The target is the UPF0235 protein H0Z19_03330 from Archaeoglobus.

Target sequence: MSKIEDAIKEVKDGVLISLHVSPGSKDVSFGYDEWRKAIEVKLKSPAKEGKANRELLNIFKEIFGEAEIVSGEKSRSKVLKVKGDKDSVVERLRELIG

Starting nanobody, numbered sequentially along the chain like the target: QVQLVETGGGLVQAGGSLRLSCAASGRTSSIKSMAWFRQAPGTEREFVALILRVGLTQYADSVKGRFVISRDNDKNMAYLQMNSLKSEDTAIYYCGASRSNVLSDSNDLDRYDYWGQGTQVTVSS

Computed backbone of the complex, before any changes:
Amino acid sequence: MSKIEDAIKEVKDGVLISLHVSPGSKDVSFGYDEWRKAIEVKLKSPAKEGKANRELLNIFKEIFGEAEIVSGEKSRSKVLKVKGDKDSVVERLRELIG
Amino acid sequence: QVQLVETGGGLVQAGGSLRLSCAASGRTSSIKSMAWFRQAPGTEREFVALILRVGLTQYADSVKGRFVISRDNDKNMAYLQMNSLKSEDTAIYYCGASRSNVLSDSNDLDRYDYWGQGTQVTVSS
Repeated sequence: MSKIEDAIKEVKDGVLISLHVSPGSKDVSFGYDEWRKAIEVKLKSPAKEGKANRELLNIFKEIFGEAEIVSGEKSRSKVLKVKGDKDSVVERLRELIG
Repeated sequence: QVQLVETGGGLVQAGGSLRLSCAASGRTSSIKSMAWFRQAPGTEREFVALILRVGLTQYADSVKGRFVISRDNDKNMAYLQMNSLKSEDTAIYYCGASRSNVLSDSNDLDRYDYWGQGTQVTVSS
């Protein structure tokens, strides 16, 4: 099974995704951080209040329809909640990360 | 491995619309992103639009609001809907495909593993 599942937890009305966010990158890119058991997300926006979070949410809303930060708003280690079931979210994340 | 074939080019009046298609064949499961580039005479190939398998997109500033990239993963197709065409949109349009999932609007052609032969778009005034 994919290591990506270790970053995912199914909950009552969605799926939680553990992320580690790196702001201020040249390009947006995605990976898996095995040490943190989290989806690595590099963002273009700086680590200034609100900008990186807005970029992150816009990306994940485009993928999953709805997304919200449920923890770590001021931290690089974040948890997002998205719509879907665990299997569908894992499949989309595998396509994204590769 | 992967072959890309562009269709839909042609002559169109300024202000008009055109839809380009790119059909991918071969080992298409390895493709993570598909993109459109264009090249006018005397210039270098420049980025137009990019789409990932999951549907994330990126556009060059010069085409934002006028062009829409889309894809059909089941048919291994990418499309470029070009609206409000201008004479400066005249170019050969190339479909590119990459095994990577990086969203970039750069003209770094080395990011793309496969290229089509191109389709001419001519916008008359």

All structures here are computed rather than measured, as is every verdict on whether a mutation strengthens, weakens or maintains binding.

## Design 1: positions 56 and 104

Problem: What happens when the starting nanobody takes Leu56→Pro in CDR2 and Ser104→Thr in CDR3?

Solution: The pair is predicted to be beneficial and becomes the running best. Leu56 lay against the target's Phe30, Ile59, Glu62 and Ile63, while the compact proline keeps only the two helical isoleucines. Thr104, like serine, hydrogen-bonds to and rests against target Asp27. Proline may stiffen the loop, but neither mutation can be credited separately.

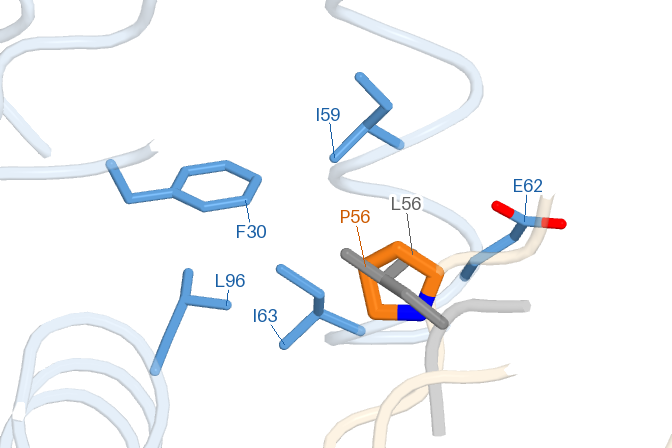
Leu56→Pro near target Phe30, Ile59, Glu62 and Ile63, with the old side chain gray, the new one orange and target residues blue. Throughout, dashed lines are the polar contacts of just the one model drawn; the text goes by what most predictions agree on, which may be fewer bonds.

## Design 2: positions 33 and 53

Problem: How do Ser33→Asn in CDR1 and Arg53→Lys in CDR2 affect the running best?

Solution: Their predicted effect is neutral, and neither is kept. Lysine preserves arginine's positive charge, its packing and its salt bridge with target Glu95. Position 33 has no lasting target contact either way, while binder Asn101 stops packing against target Leu96.

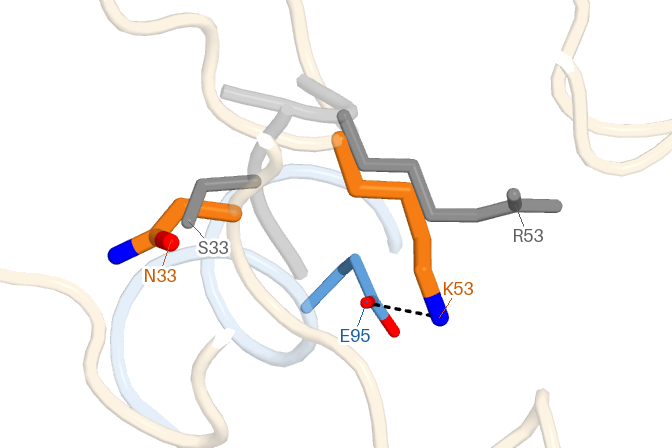
Arg53→Lys and Ser33→Asn, with target Glu95.

## Design 3: positions 101 and 103

Problem: What comes of Asn101→Arg with Leu103→Phe, both in CDR3?

Solution: This combination is predicted to be harmless, but the running best stands. Arg101 retains asparagine's hydrogen bonds to the backbone of target Glu95 and Leu96 and adds Ile97. Phe103 touches target Phe30 as well as Val28, but lacks leucine's backbone hydrogen bond to Val28, and binder Thr104 no longer packs against target Asp27. Gains and losses may cancel.

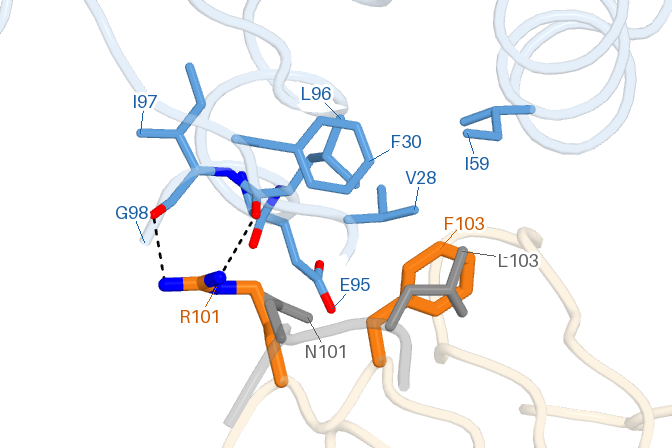
Asn101→Arg and Leu103→Phe among target Val28, Phe30, Glu95, Leu96 and Ile97.

## Design 4: position 103

Problem: What does Leu103→Asp do?

Solution: It is predicted to be highly deleterious and is dropped. Leucine packs against target Val28 while their backbones hydrogen-bond; with aspartate, no reliable complex emerges. A charge is probably costly on this nonpolar surface, especially close to the target's acidic Asp27.

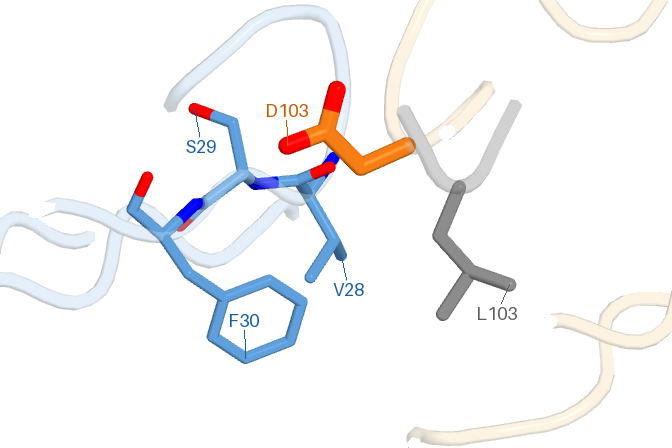
Leu103→Asp overlaid on the earlier pose, beside target Val28, Ser29 and Phe30.

## Design 5: positions 54 and 58

Problem: How does CDR2 respond to Val54→Gly and Gln58→Val?

Solution: The change is predicted to be neutral and is not adopted. Valine's packing against target Glu95 and Leu96 gives way to a backbone hydrogen bond from Gly54 to target Arg92, and position 58 loses its faint contact with target Lys44.

Elsewhere, binder Leu52 settles against target Phe30 and Leu96, and binder Lys32 bonds to the backbone of target Ile97. These gains may offset the loss of binder Arg53's salt bridge and some of Asn101's contacts.

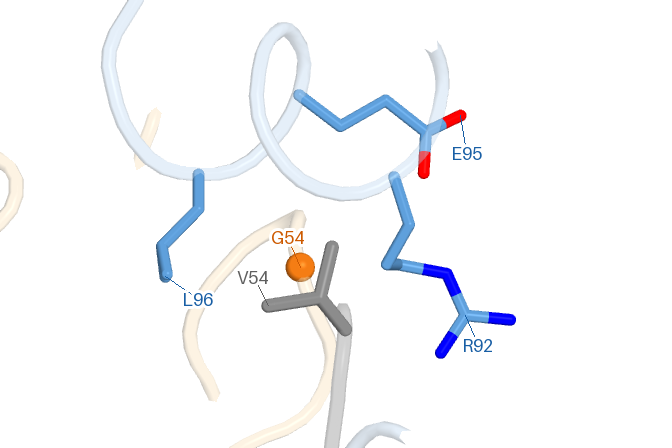
Val54→Gly beside target Arg92, Glu95 and Leu96.

## Design 6: position 52

Problem: What is the effect of Leu52→Asn in CDR2?

Solution: Here the mutation is predicted to be very harmful, and leucine stays. It only grazes target Phe30 and Leu96, yet the asparagine variant cannot be placed on the target with confidence. Such light contacts do not explain so large a drop.

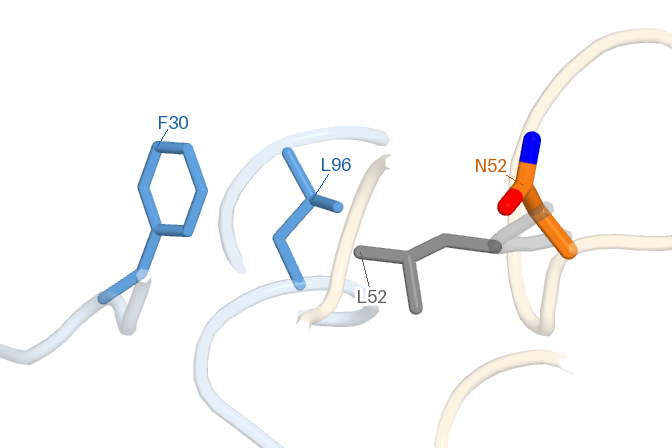
Leu52→Asn near target Phe30 and Leu96.

## Design 7: positions 52 and 111

Problem: What about Leu52→Ile together with Arg111→Ser in CDR3?

Solution: The prediction is strongly deleterious, so both are discarded. No dependable binding arrangement is found. Isoleucine branches closer to the backbone beside target Phe30 and Leu96, while serine removes a positive charge that lightly touched target Asp27. Either could be responsible.

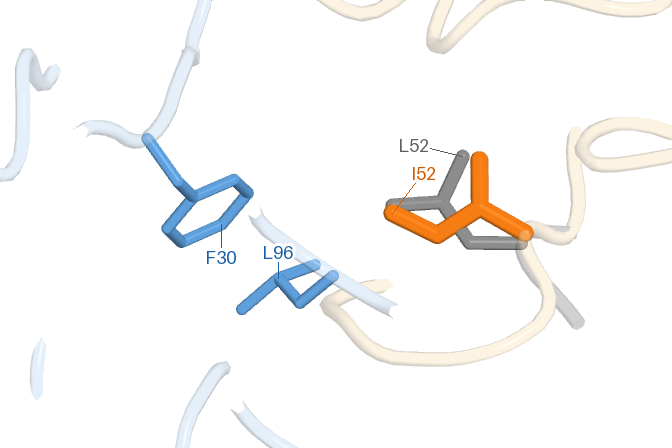
Leu52→Ile superimposed on the earlier pose, with target Phe30 and Leu96.

## Design 8: positions 33 and 99

Problem: How does Ser33→Asn fare alongside Arg99→Tyr in CDR3?

Solution: Together they are predicted to be helpful, giving a new running best. Neither position holds a steady target contact before or after, and binder Asn101 even loses its hydrogen bond to the backbone of target Glu95. The contacts do not account for the gain, which might come from how the binder's loops are supported.

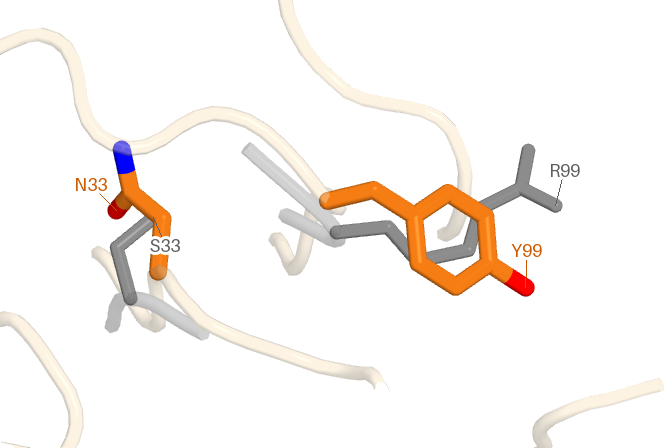
Ser33→Asn and Arg99→Tyr, with no target residue near enough to draw.

## Design 9: positions 53 and 55

Problem: What follows from Arg53→Tyr and Gly55→Phe in CDR2?

Solution: A severely harmful effect is predicted, and the pair is rejected. Arg53 and Gly55 only brush target Glu95 and Glu62, respectively, but the variant has no convincing placement. Two aromatic rings may crowd the target's helices, and tyrosine gives up the charge that complements Glu95.

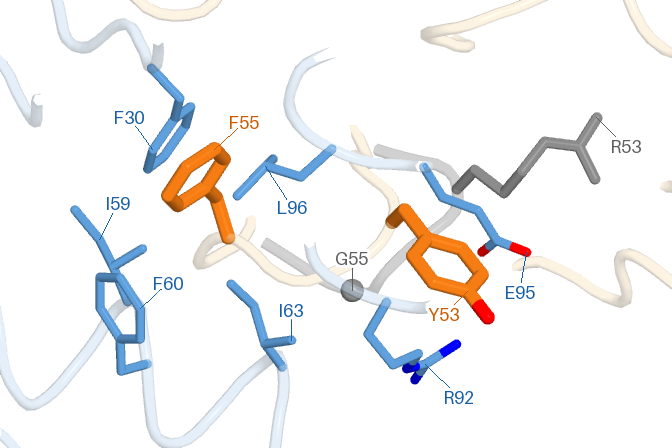
Gly55→Phe and Arg53→Tyr laid onto the earlier pose, near target Phe30, Ile59, Ile63, Arg92, Glu95 and Leu96.

## Design 10: positions 57 and 102

Problem: What do Thr57→Ser in CDR2 and Val102→Ile in CDR3 do?

Solution: They are predicted to be highly deleterious and are left behind. Thr57 hydrogen-bonds to target Glu62 through both backbone and side chain, and Val102 rests against target Asp27. Removing one carbon and adding another leaves the binding mode uncertain. The fit may be tight at one or both sites.

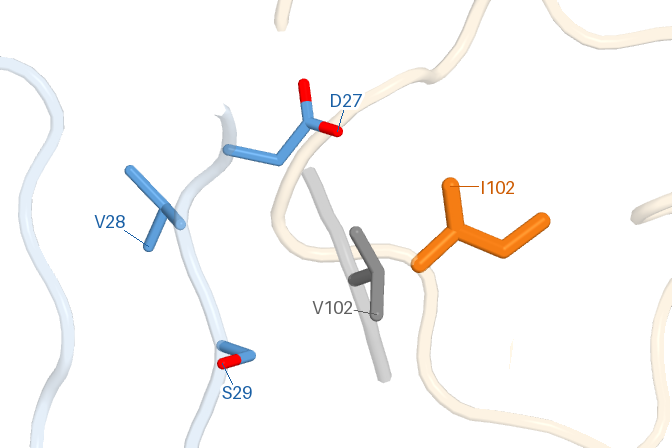
Val102→Ile overlaid on the earlier pose, beside target Asp27, Val28 and Ser29.

## Design 11: positions 52 and 56

Problem: How do Leu52→Phe and Pro56→His turn out?

Solution: These too are predicted to be very harmful, leaving the running best unchanged. Pro56 sat against target Ile59 and Ile63, and Leu52 skimmed target Phe30 and Leu96; now no trustworthy complex appears. The larger rings may not fit, and polar histidine may suit the isoleucines poorly.

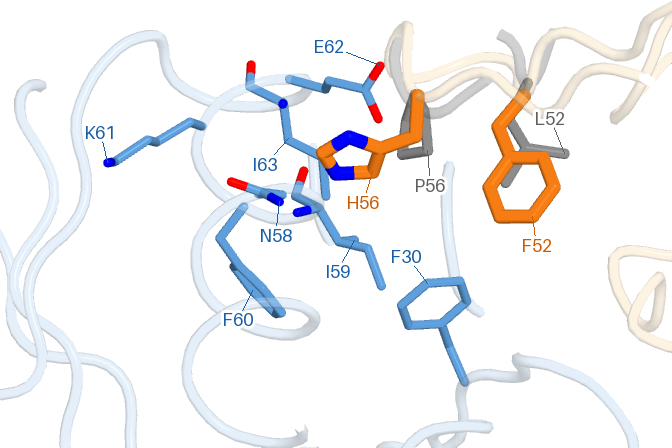
Pro56→His and Leu52→Phe superimposed on the earlier pose, near target Phe30, Ile59, Glu62 and Ile63.

## Design 12: positions 32 and 57

Problem: What is the result of Lys32→Met in CDR1 with Thr57→Tyr?

Solution: The pair is predicted to be strongly deleterious and is set aside, with no reliable placement. Methionine removes a positive charge at the fringe of the target's C-terminal stretch, Glu95 to Gly98. Tyrosine probably cannot reproduce threonine's short-range side-chain bond to target Glu62. Either loss could matter.

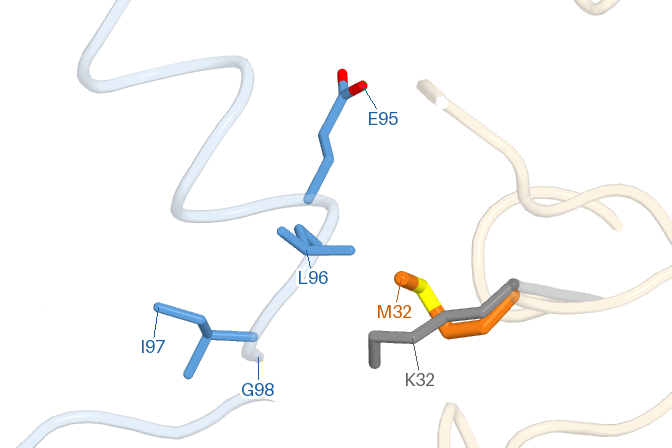
Lys32→Met laid onto the earlier pose, with target Glu95, Leu96, Ile97 and Gly98.

## Design 13: position 52

Problem: What does Leu52→Asn do in a running best that now carries Asn33 and Tyr99?

Solution: This time it is predicted to be highly beneficial, and it joins the running best. Leucine grazed target Phe30 and Leu96, and asparagine grazes only Leu96. The gains lie elsewhere: binder Thr57 packs against target Glu62, binder Gln58 hydrogen-bonds to target Lys44, and binder Asn101 regains its bond to the backbone of target Glu95.

Only positions 33 and 99 distinguish this from design 6. Asn52 therefore seems to depend on one or both, perhaps through the shape the loops adopt together.

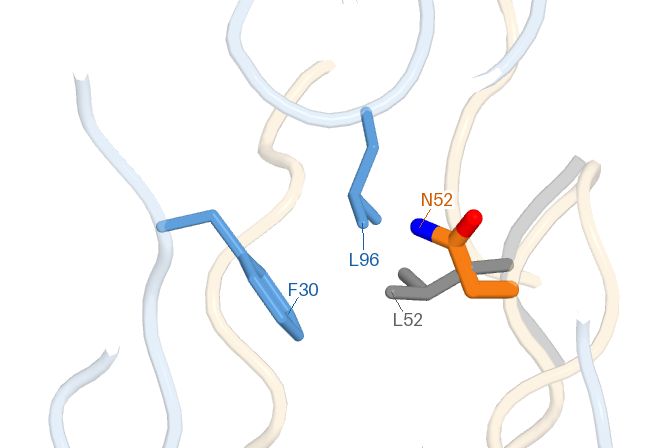
Leu52→Asn beside target Phe30 and Leu96.

## Design 14: positions 103 and 106

Problem: How does Leu103→Phe behave with Ser106→Ile, also in CDR3?

Solution: The predicted effect is very harmful, and neither is retained. Leu103 now packs against target Val28 and Phe30 while keeping its backbone bond, and Ser106 just reaches target Lys26. The variant's position on the target is unresolved. Phe103 was tolerated in design 3, so the cause may be nonpolar isoleucine beside a lysine, or phenylalanine's changed surroundings.

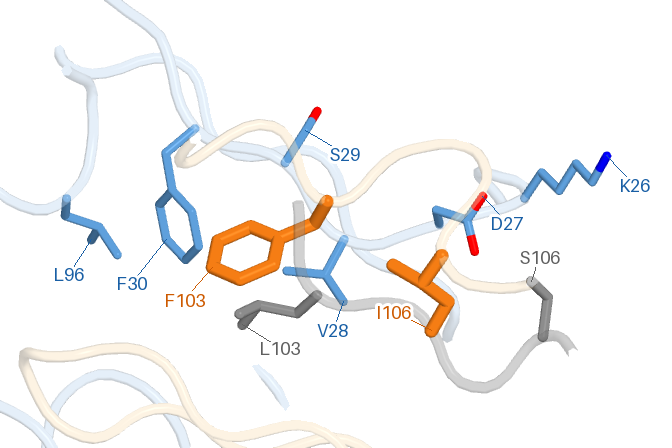
Leu103→Phe and Ser106→Ile near target Lys26, Asp27, Val28 and Phe30.

## Design 15: positions 103 and 104

Problem: What about Leu103→Ile with Thr104→Ser?

Solution: These mutations are predicted to be harmless but bring no advantage, so the running best remains. Isoleucine keeps the backbone bond and packing with target Val28, though it loses Phe30. Serine's hydroxyl engages target Asp27 as threonine's did. Preserving the chemistry at both sites appears to be enough.

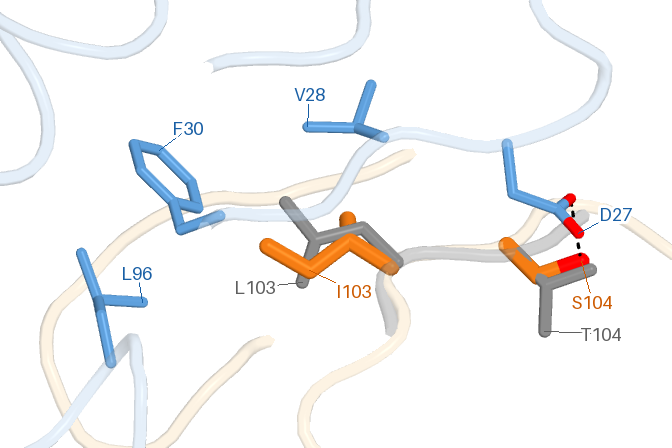
Leu103→Ile and Thr104→Ser with target Asp27, Val28 and Phe30.

## Design 16: position 111

Problem: What happens with Arg111→Asn?

Solution: It is predicted to be severely deleterious, so arginine stays. Arg111 forms a salt bridge with target Asp27, and the shorter, uncharged asparagine yields no credible complex. This suggests that the charge pairing matters, and it could also explain design 7.

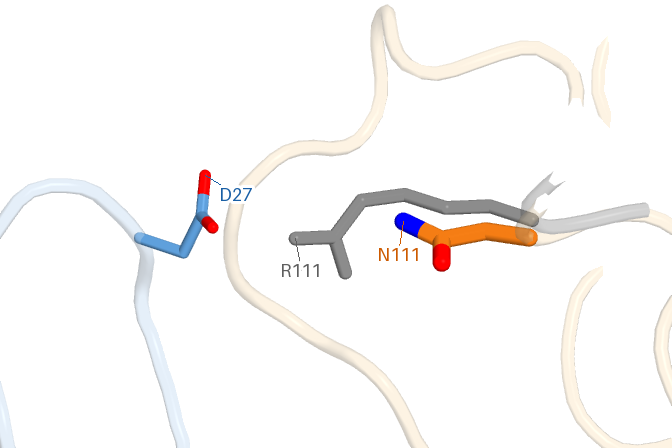
Arg111→Asn overlaid on the earlier pose, with target Asp27.

## What this target wants

The best overall is design 13, carrying Ser33→Asn, Leu52→Asn, Pro in place of Leu56, Arg99→Tyr and Ser104→Thr. It has a confidently modelled interface and is predicted to bind far better than the starting nanobody.

Final sequence: QVQLVETGGGLVQAGGSLRLSCAASGRTSSIKNMAWFRQAPGTEREFVALINRVGPTQYADSVKGRFVISRDNDKNMAYLQMNSLKSEDTAIYYCGASYSNVLTDSNDLDRYDYWGQGTQVTVSS

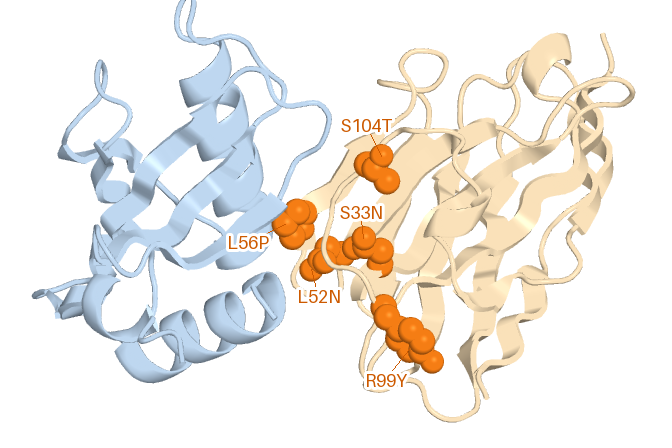
The whole final complex, with the target pale blue, the binder pale orange and side chains that differ from the start as orange spheres.

Around target Asp27, the predictions favor binder Arg111 for a salt bridge, a small hydroxyl side chain at 104 and valine packing at 102. Binder position 103 suits leucine or isoleucine, which pack against target Val28 and pair with its backbone. Binder Asp105 and Gln58 engage target Lys44, although Asp105 also lies near the like charge of Asp27.

Along the target's helices, the favored binder has compact Pro56 against Ile59 and Ile63, Thr57 bonded to Glu62, and arginine or lysine at 53 opposite Glu95. Binder Val54 packs against target Glu95 and Leu96, and Asn101 bonds to their backbone. Asn52 is favored only in the design that also has Asn33 and Tyr99.

The predictions argue most clearly against aspartate at 103 and against losing Arg111. They also discourage new aromatic side chains in CDR2 and replacing Thr57, though those mutations were tested only in pairs.